A nanobody against an ArsR family transcriptional regulator

The target was an ArsR family transcriptional regulator from the Erythrobacter/Porphyrobacter group, possibly a single domain of it, and the starting binder was a nanobody of 125 residues. No experimental measurements entered this work; all structures and binding effects were computational predictions.

Target sequence: MSLAAAAAAQLLTIQRLEVLQLLADQPSGSANDAALCEALNAMSHVVSRDRMRELLFWLQAQGALHVLDLRMSSGMIVATLTERGHDIARGRSRIAGVAAIDGREA

Starting nanobody: QVQLVESGGGVVQPGRSLRLSCAASGSISSIRLMGWYRQAPGKQRELVASINLRVGYTNYADSVKGRFTISRDNSKNTMYLQMNSLKPEDTAVYYCYALVLQLSEDGGFKFDKYWGQGTQVTVSS

Computed backbone of the complex, before any changes:
């Protein structure tokens, strides 16, 4: 793996954690892909809608969230944390491919 | 309700270094990201560097990569920008910046932005 590819993979793990943390800050544990993009962009992580959707589907495959796909009706997808997703966002458990929370708990 | 106070600006010759400081006070536990923007005369304010306070990720403008380093001292609620190998094109007012995430009533995200007063950095021979 090249140094550039390793850096991109590390950045992706950080973005995945940030998405879980943004969802965990919502009372419902839910947000749509456009809102999540806006939040990451505000934090200087420029992420396209397509990249956000890839992130969300990957996190669903890990059991960290559920995706409700409304692309045919309202043009968005909605992500909702599972109990596992909440645990990862708060540092109570770990999953390969998601960055560790600073301060030990990995 | 975040107050940001910058210091460390000045006039220096090309090739020299400066260290900017930004002290944060108020509701600082809610800050998600801190960073530095700069604005040269006649130009738009641009991001220089930022640090995500929850994961420690840093981001830099291409024009400063390898020369500038953002860091923070959690015990003092202070963020720093070490600026090495300064160039005339780095001349600008540098603003400390903080981003606070708040929950919106409609279930979305609301981001409150806070700015310092700015500190002048001038690089000239």

Residues are numbered sequentially along each chain, without an antibody scheme. In the starting design, Arg32 of CDR1 and Arg54 of CDR2 formed salt bridges with the target's Asp25. CDR2 also lay against target residues Leu11, Ile14, Leu17 and Glu18, while CDR3 covered a largely nonpolar surface including Leu22, Ala39, Ala42 and Met43. Each variant carried two replacements in the nanobody and was compared with the reference, the best design up to that point. Contact partners are target residues unless stated otherwise.

The first variant changed arginine 32 to tyrosine and phenylalanine 109 to tyrosine. Besides pairing with Asp25, the arginine rested on Met43, while the phenylalanine lay among Leu22, Gln26, Ala31, Ala35, Leu36 and Ala39. The pair was predicted to impair binding severely, and no reliable pose emerged. Losing the charge or burying a hydroxyl among nonpolar groups could each have been responsible.

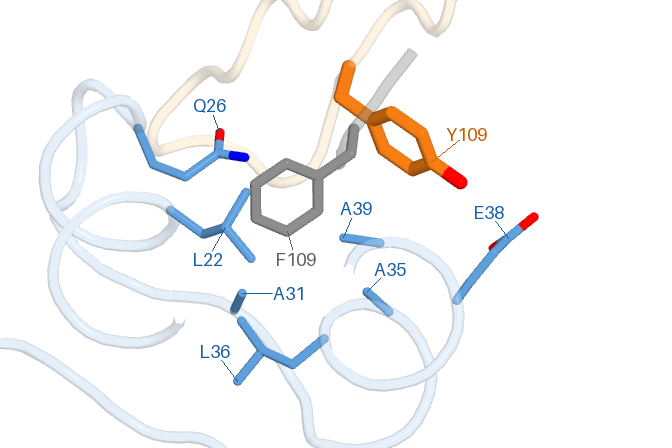
Phenylalanine 109 to tyrosine, overlaid on the starting pose near Leu22, Leu36 and Ala39, with the old side chain gray, the new orange and target residues blue. Each close-up shows one of several predicted models, with close polar atoms joined by dashes; the discussion ignores those that don't recur across predictions.

Next came glycine 107 to lysine and phenylalanine 109 to isoleucine. The glycine only grazed Gln26 and Ser30. This variant was predicted to improve binding and became the reference. Lys107 packed against Ser30, Ala31 and Val78 and made backbone hydrogen bonds with the target's Asn32, while Ile109 kept all the phenylalanine's partners except Gln26. CDR3 probably gained a second anchor while still covering the nonpolar patch.

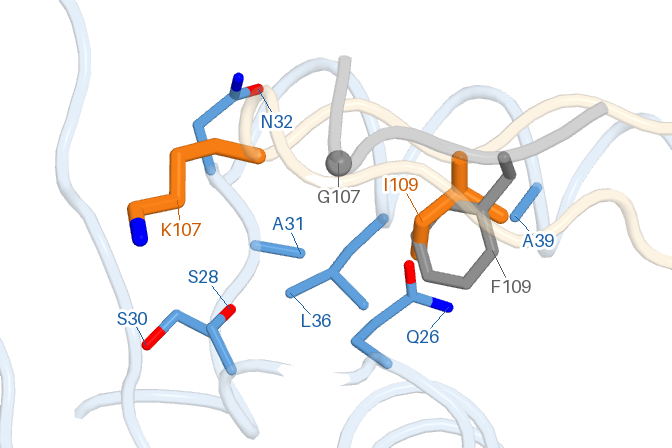
Phenylalanine 109 to isoleucine and glycine 107 to lysine, beside Ser30, Ala31, Asn32 and Leu36.

Serine 50 to isoleucine was paired with glycine 108 to alanine. The serine hydrogen-bonded to Ser44, and the glycine brushed Gln26, Asn32 and Ala35. The combination was predicted to be damaging. Both new residues made only glancing contacts, and the binder's Lys107 left Ser30 and Ala31. Isoleucine cannot supply the serine's side-chain hydrogen bond, a plausible part of the cost.

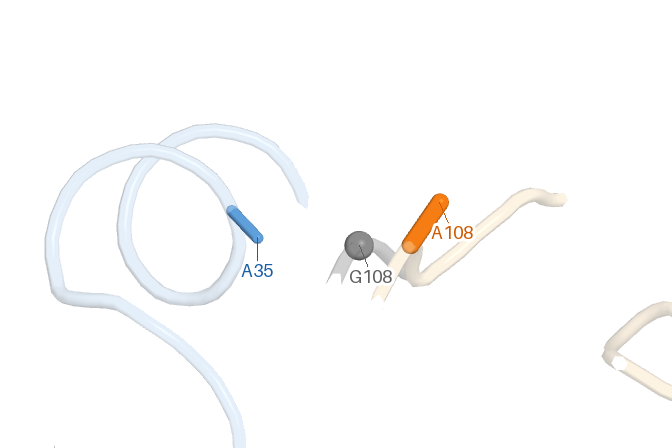
Glycine 108 to alanine, beside Ala35.

Serine 50 to threonine and asparagine 59 to glycine altered two residues that both met Ser44. Binding was predicted to be impaired. Despite its hydroxyl, Thr50 barely reached Ser44, and Gly59 made no lasting contact. The hydrogen bond may need a geometry that a branched side chain cannot adopt.

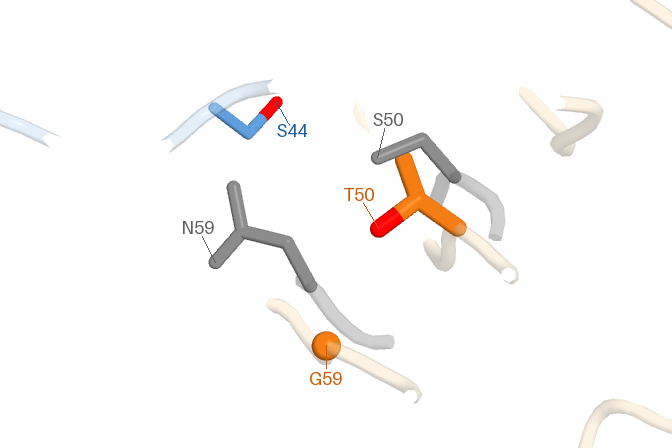
Serine 50 to threonine and asparagine 59 to glycine, beside Ser44.

Arginine 32 to methionine and serine 50 to alanine changed partners of Asp25 and Ser44, respectively. The predicted effect was damaging. Met32 settled against Met43, Ala50 had no steady partner, and the binder's Lys107 lost its bonds to Asn32. Nonpolar packing apparently did not repay the missing polar interactions.

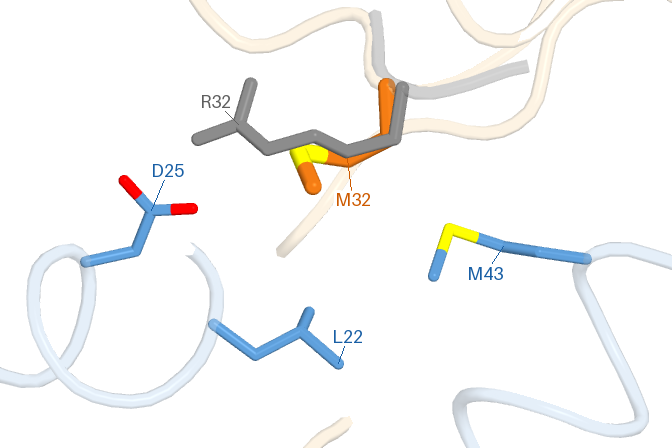
Arginine 32 to methionine, beside Leu22, Asp25 and Met43.

Tyrosine 57 to valine and phenylalanine 111 to isoleucine replaced two rings, the first lying on Leu11, Ile14 and His45, the second on Ala39, Ala42 and Met43. These replacements were predicted to impair binding. Val57 retained only Ile14 and Ile111 only Ala42, suggesting that the smaller side chains could not span these surfaces.

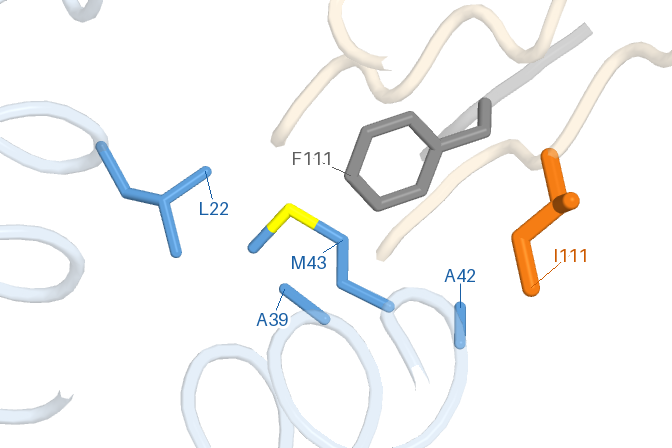
Phenylalanine 111 to isoleucine, beside Ala39, Ala42 and Met43.

Another variant changed asparagine 52 to lysine and arginine 54 to histidine. The asparagine hydrogen-bonded to Glu18, whereas the arginine in this reference only skimmed Gln21 and the target's Arg104. The result was predicted to be highly damaging, and the complex could not be modelled with confidence. Lysine might seem a natural partner for glutamate, but its length may not have suited the space.

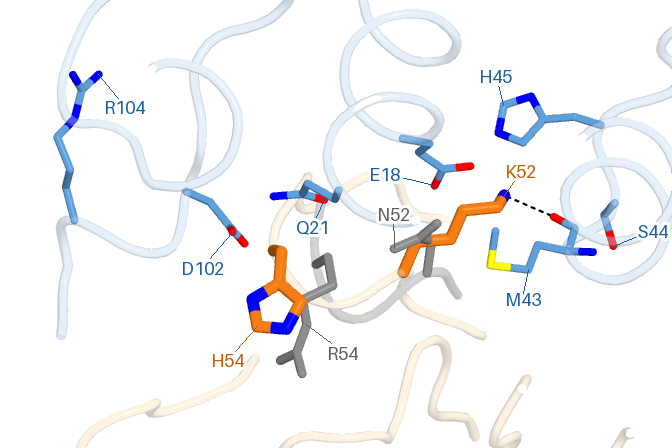
Arginine 54 to histidine and asparagine 52 to lysine, near Glu18, Gln21 and the target's Arg104.

Leucine 53 to alanine accompanied valine 55 to alanine. The leucine scarcely met the target's Arg104, while the valine packed against Leu17 and Glu18. Together they were predicted to impair binding. Ala53 had no stable contact and Ala55 only grazed Leu17 and Gln21, probably leaving that helix poorly covered.

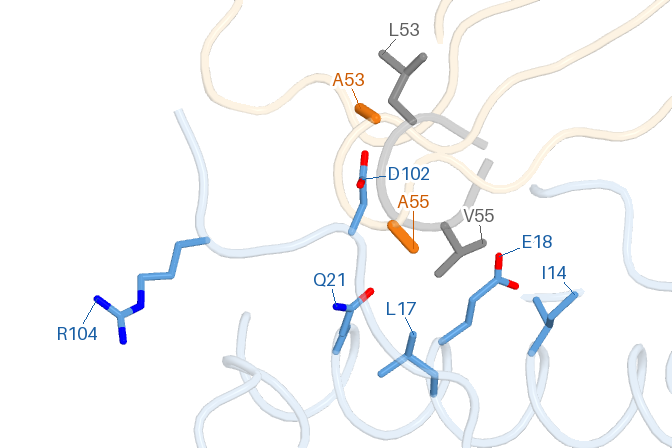
Valine 55 to alanine and leucine 53 to alanine, near Leu17, Glu18 and Gln21.

Arginine 32 to phenylalanine and leucine 101 to valine both involved residues contacting Asp25. The variant was predicted to impair binding greatly and gave no dependable pose. All three variants lacking Arg32 had now fared worse, implicating its salt bridge, although each carried a second replacement.

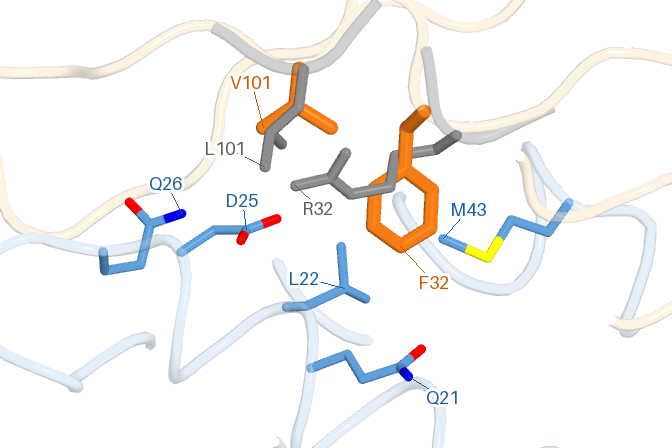
Arginine 32 to phenylalanine and leucine 101 to valine, near Leu22, Asp25 and Met43.

Valine 55 to isoleucine was combined with serine 104 to arginine. The valine rested on Leu17 and Glu18, and the serine lightly touched Gln26 and Pro27. The pair was predicted to be tolerated, without displacing the reference. Ile55 additionally reached Ile14, and the new arginine remained peripheral. Contacts lost by the binder's Asn59 and Lys107 may have offset the added packing.

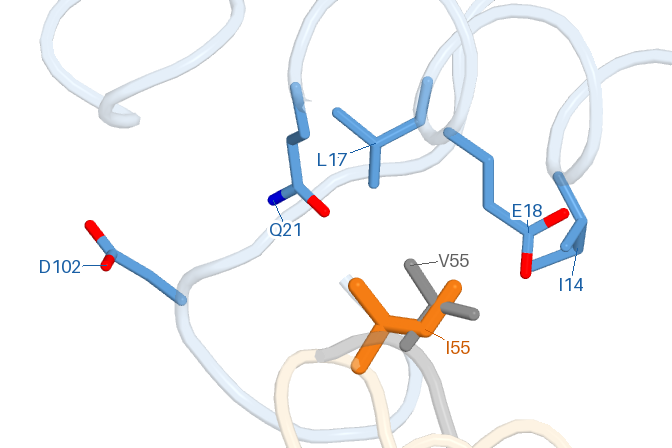
Valine 55 to isoleucine, beside Ile14, Leu17 and Glu18.

Leucine 101 to asparagine and lysine 107 to threonine followed. The leucine lay against Asp25, and the lysine held the segment from Ser30 to Asn32 as well as Val78. This combination was predicted to be damaging. Thr107 preserved the backbone bonds to Asn32 and added another hydrogen bond, but Asn101 hardly touched Asp25 and Gln26. Lost packing at position 101 seemed the likelier cause.

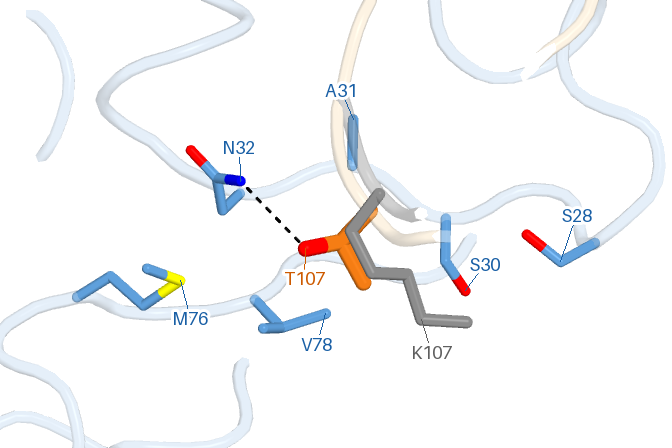
Lysine 107 to threonine, beside Ala31, Asn32 and Val78.

Asparagine 52 to glutamine and lysine 107 to glycine changed the hydrogen-bond partners of Glu18 and Asn32. They were predicted to impair binding. The longer Gln52 switched to His45, and Gly107 only brushed Asn32 and Ala35. Since lysine and threonine had both supported the backbone bonds, a side chain here probably helped hold the loop in place.

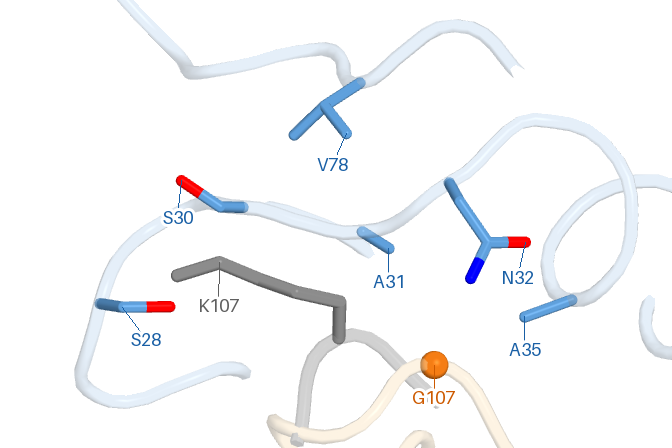
Lysine 107 to glycine, beside Ser30, Ala31, Asn32 and Val78.

Leucine 53 to aspartate came with phenylalanine 111 to tryptophan. The leucine grazed the target's Arg104, and the phenylalanine covered Ala39, Ala42 and Met43. The prediction was for impaired binding. Asp53 formed no salt bridge or other steady contact, and Trp111 exchanged Ala42 for Leu22. The larger ring may have shifted CDR3, whose Lys107 lost packing on Ser30 and Ala31.

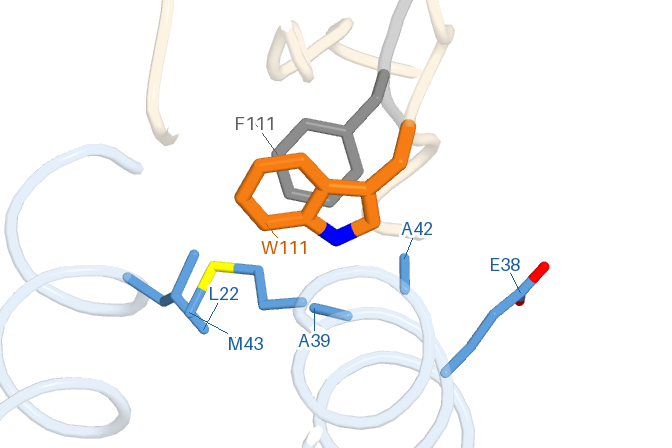
Phenylalanine 111 to tryptophan, beside Leu22, Ala39, Ala42 and Met43.

Asparagine 59 to isoleucine and leucine 103 to proline replaced one residue resting on Ser44 and another that barely met Asp25. The variant was predicted to be advantageous and became the reference. Ile59 packed against Ser44 and His45, and Pro103 against Pro27. The binder's framework residues Tyr37 and Leu47 also engaged Ser44, and its Tyr97 hydrogen-bonded to the Ala42 backbone. Closer seating around Ser44 apparently outweighed packing lost at Leu11, Leu17 and Asp25.

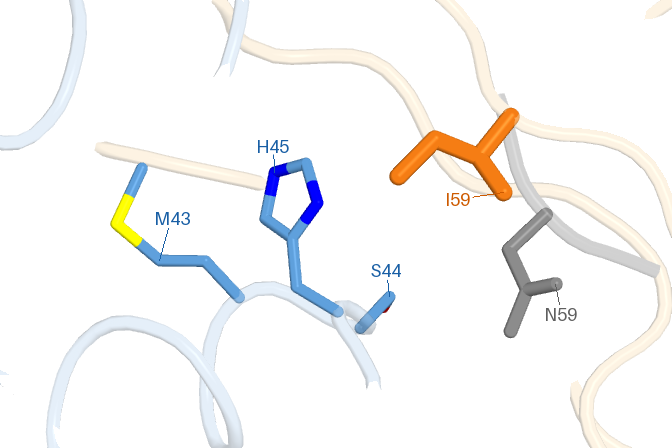
Asparagine 59 to isoleucine, beside Met43, Ser44 and His45.

Leucine 33 to valine was then joined with valine 55 to isoleucine. The leucine lay on Met43, and the valine now touched the target's Ile101. These replacements were predicted to improve binding and were carried forward. Val33 kept Met43, Ile55 covered Ile14, Leu17 and Glu18, and the binder's Tyr57 regained Leu11. Ile55 had earlier appeared in a neutral variant, so the gain may have depended on Val33 or on the changed background.

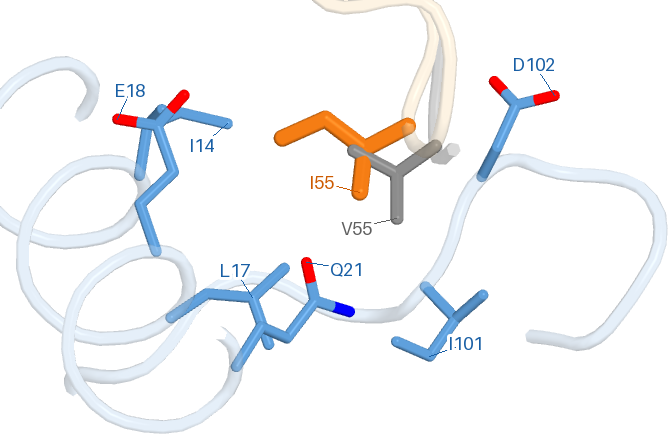
Valine 55 to isoleucine, beside Ile14, Leu17, Glu18 and the target's Ile101.

Valine 33 to tyrosine and isoleucine 59 to lysine altered the residues packed against Met43 and against Ser44 and His45. The effect was predicted to be severely damaging. Both newcomers hydrogen-bonded to Ser44, and Tyr33 still touched Met43, but the binder's Leu47 and Ser50 lost their hold on Ser44. The larger side chains probably crowded out the existing arrangement.

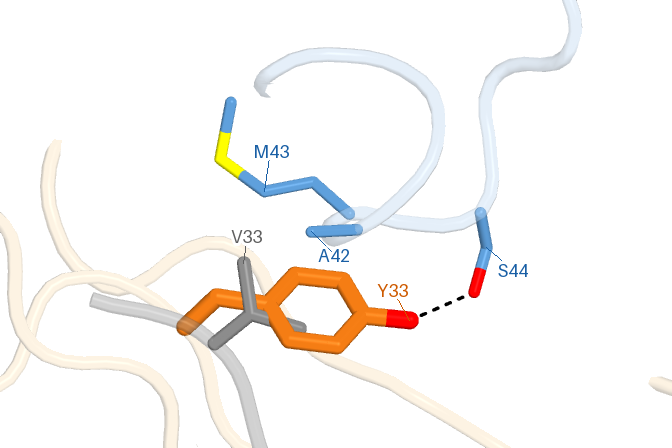
Valine 33 to tyrosine, beside Ala42, Met43 and Ser44.

Aspartate 106 to glutamate was paired with phenylalanine 111 to tyrosine. The aspartate skimmed Ser30, and the ring lay on Glu38, Ala39 and Ala42. The variant was predicted to be tolerated, and the reference stood. Glu106 stayed marginal, while Tyr111 kept Glu38 and Ala42 but lost Ala39. Both changes were probably conservative enough to preserve the fit.

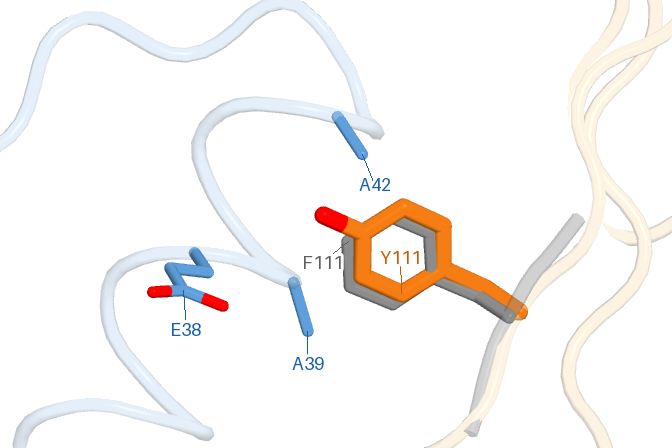
Phenylalanine 111 to tyrosine, beside Glu38, Ala39 and Ala42.

Valine 33 to tryptophan and serine 104 to tryptophan replaced a residue packed on Met43 and one joined to Gln26 by a backbone hydrogen bond. Binding was predicted to be greatly impaired. Trp33 still met Met43 and Trp104 lay on Gln26 and Ala31, but the binder's Tyr37, Leu47 and Ser50 all lost Ser44. As with tyrosine, bulk at position 33 seemed to push the nanobody away from that loop.

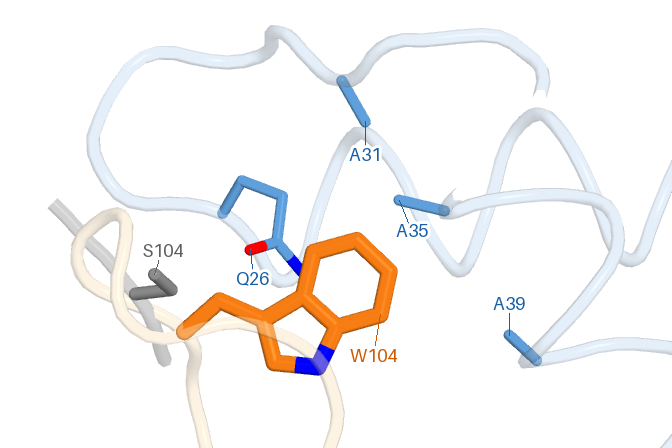
Serine 104 to tryptophan, beside Gln26, Ala31 and Ala35.

The best design overall carried Val33, Ile55, Ile59, Pro103, Lys107 and Ile109. It was predicted to improve binding greatly over the start, and its interface was modelled with confidence.

Final nanobody: QVQLVESGGGVVQPGRSLRLSCAASGSISSIRVMGWYRQAPGKQRELVASINLRIGYTIYADSVKGRFTISRDNSKNTMYLQMNSLKPEDTAVYYCYALVLQPSEDKGIKFDKYWGQGTQVTVSS

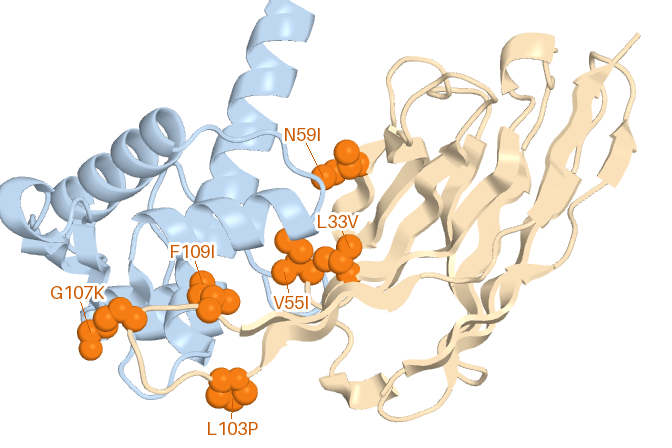
The final complex, with the target pale blue, the nanobody pale orange and side chains differing from the start as orange spheres.

Although no replacement was tested alone, the predictions favored a consistent set of features. The target's acidic residues were best met by the binder's Arg32 and Arg54 at Asp25 and its Asn52 at Glu18. The target's Ser44 suited a close surround of Tyr37, Leu47, Ser50 and Ile59, with a compact nonpolar residue at position 33 on Met43. The target helix bearing Leu11, Ile14 and Leu17 favored isoleucine at position 55 and tyrosine at 57. In CDR3, the preferred arrangement had leucines at 99 and 101, proline at 103, isoleucine at 109 and phenylalanine or tyrosine at 111, with a side chain such as lysine at 107 supporting backbone bonds to the target's Asn32. The predictions argued against removing the charge at 32, placing large rings at 33, replacing Ser50, lengthening Asn52, or shrinking the side chains at 55, 57, 101 and 111.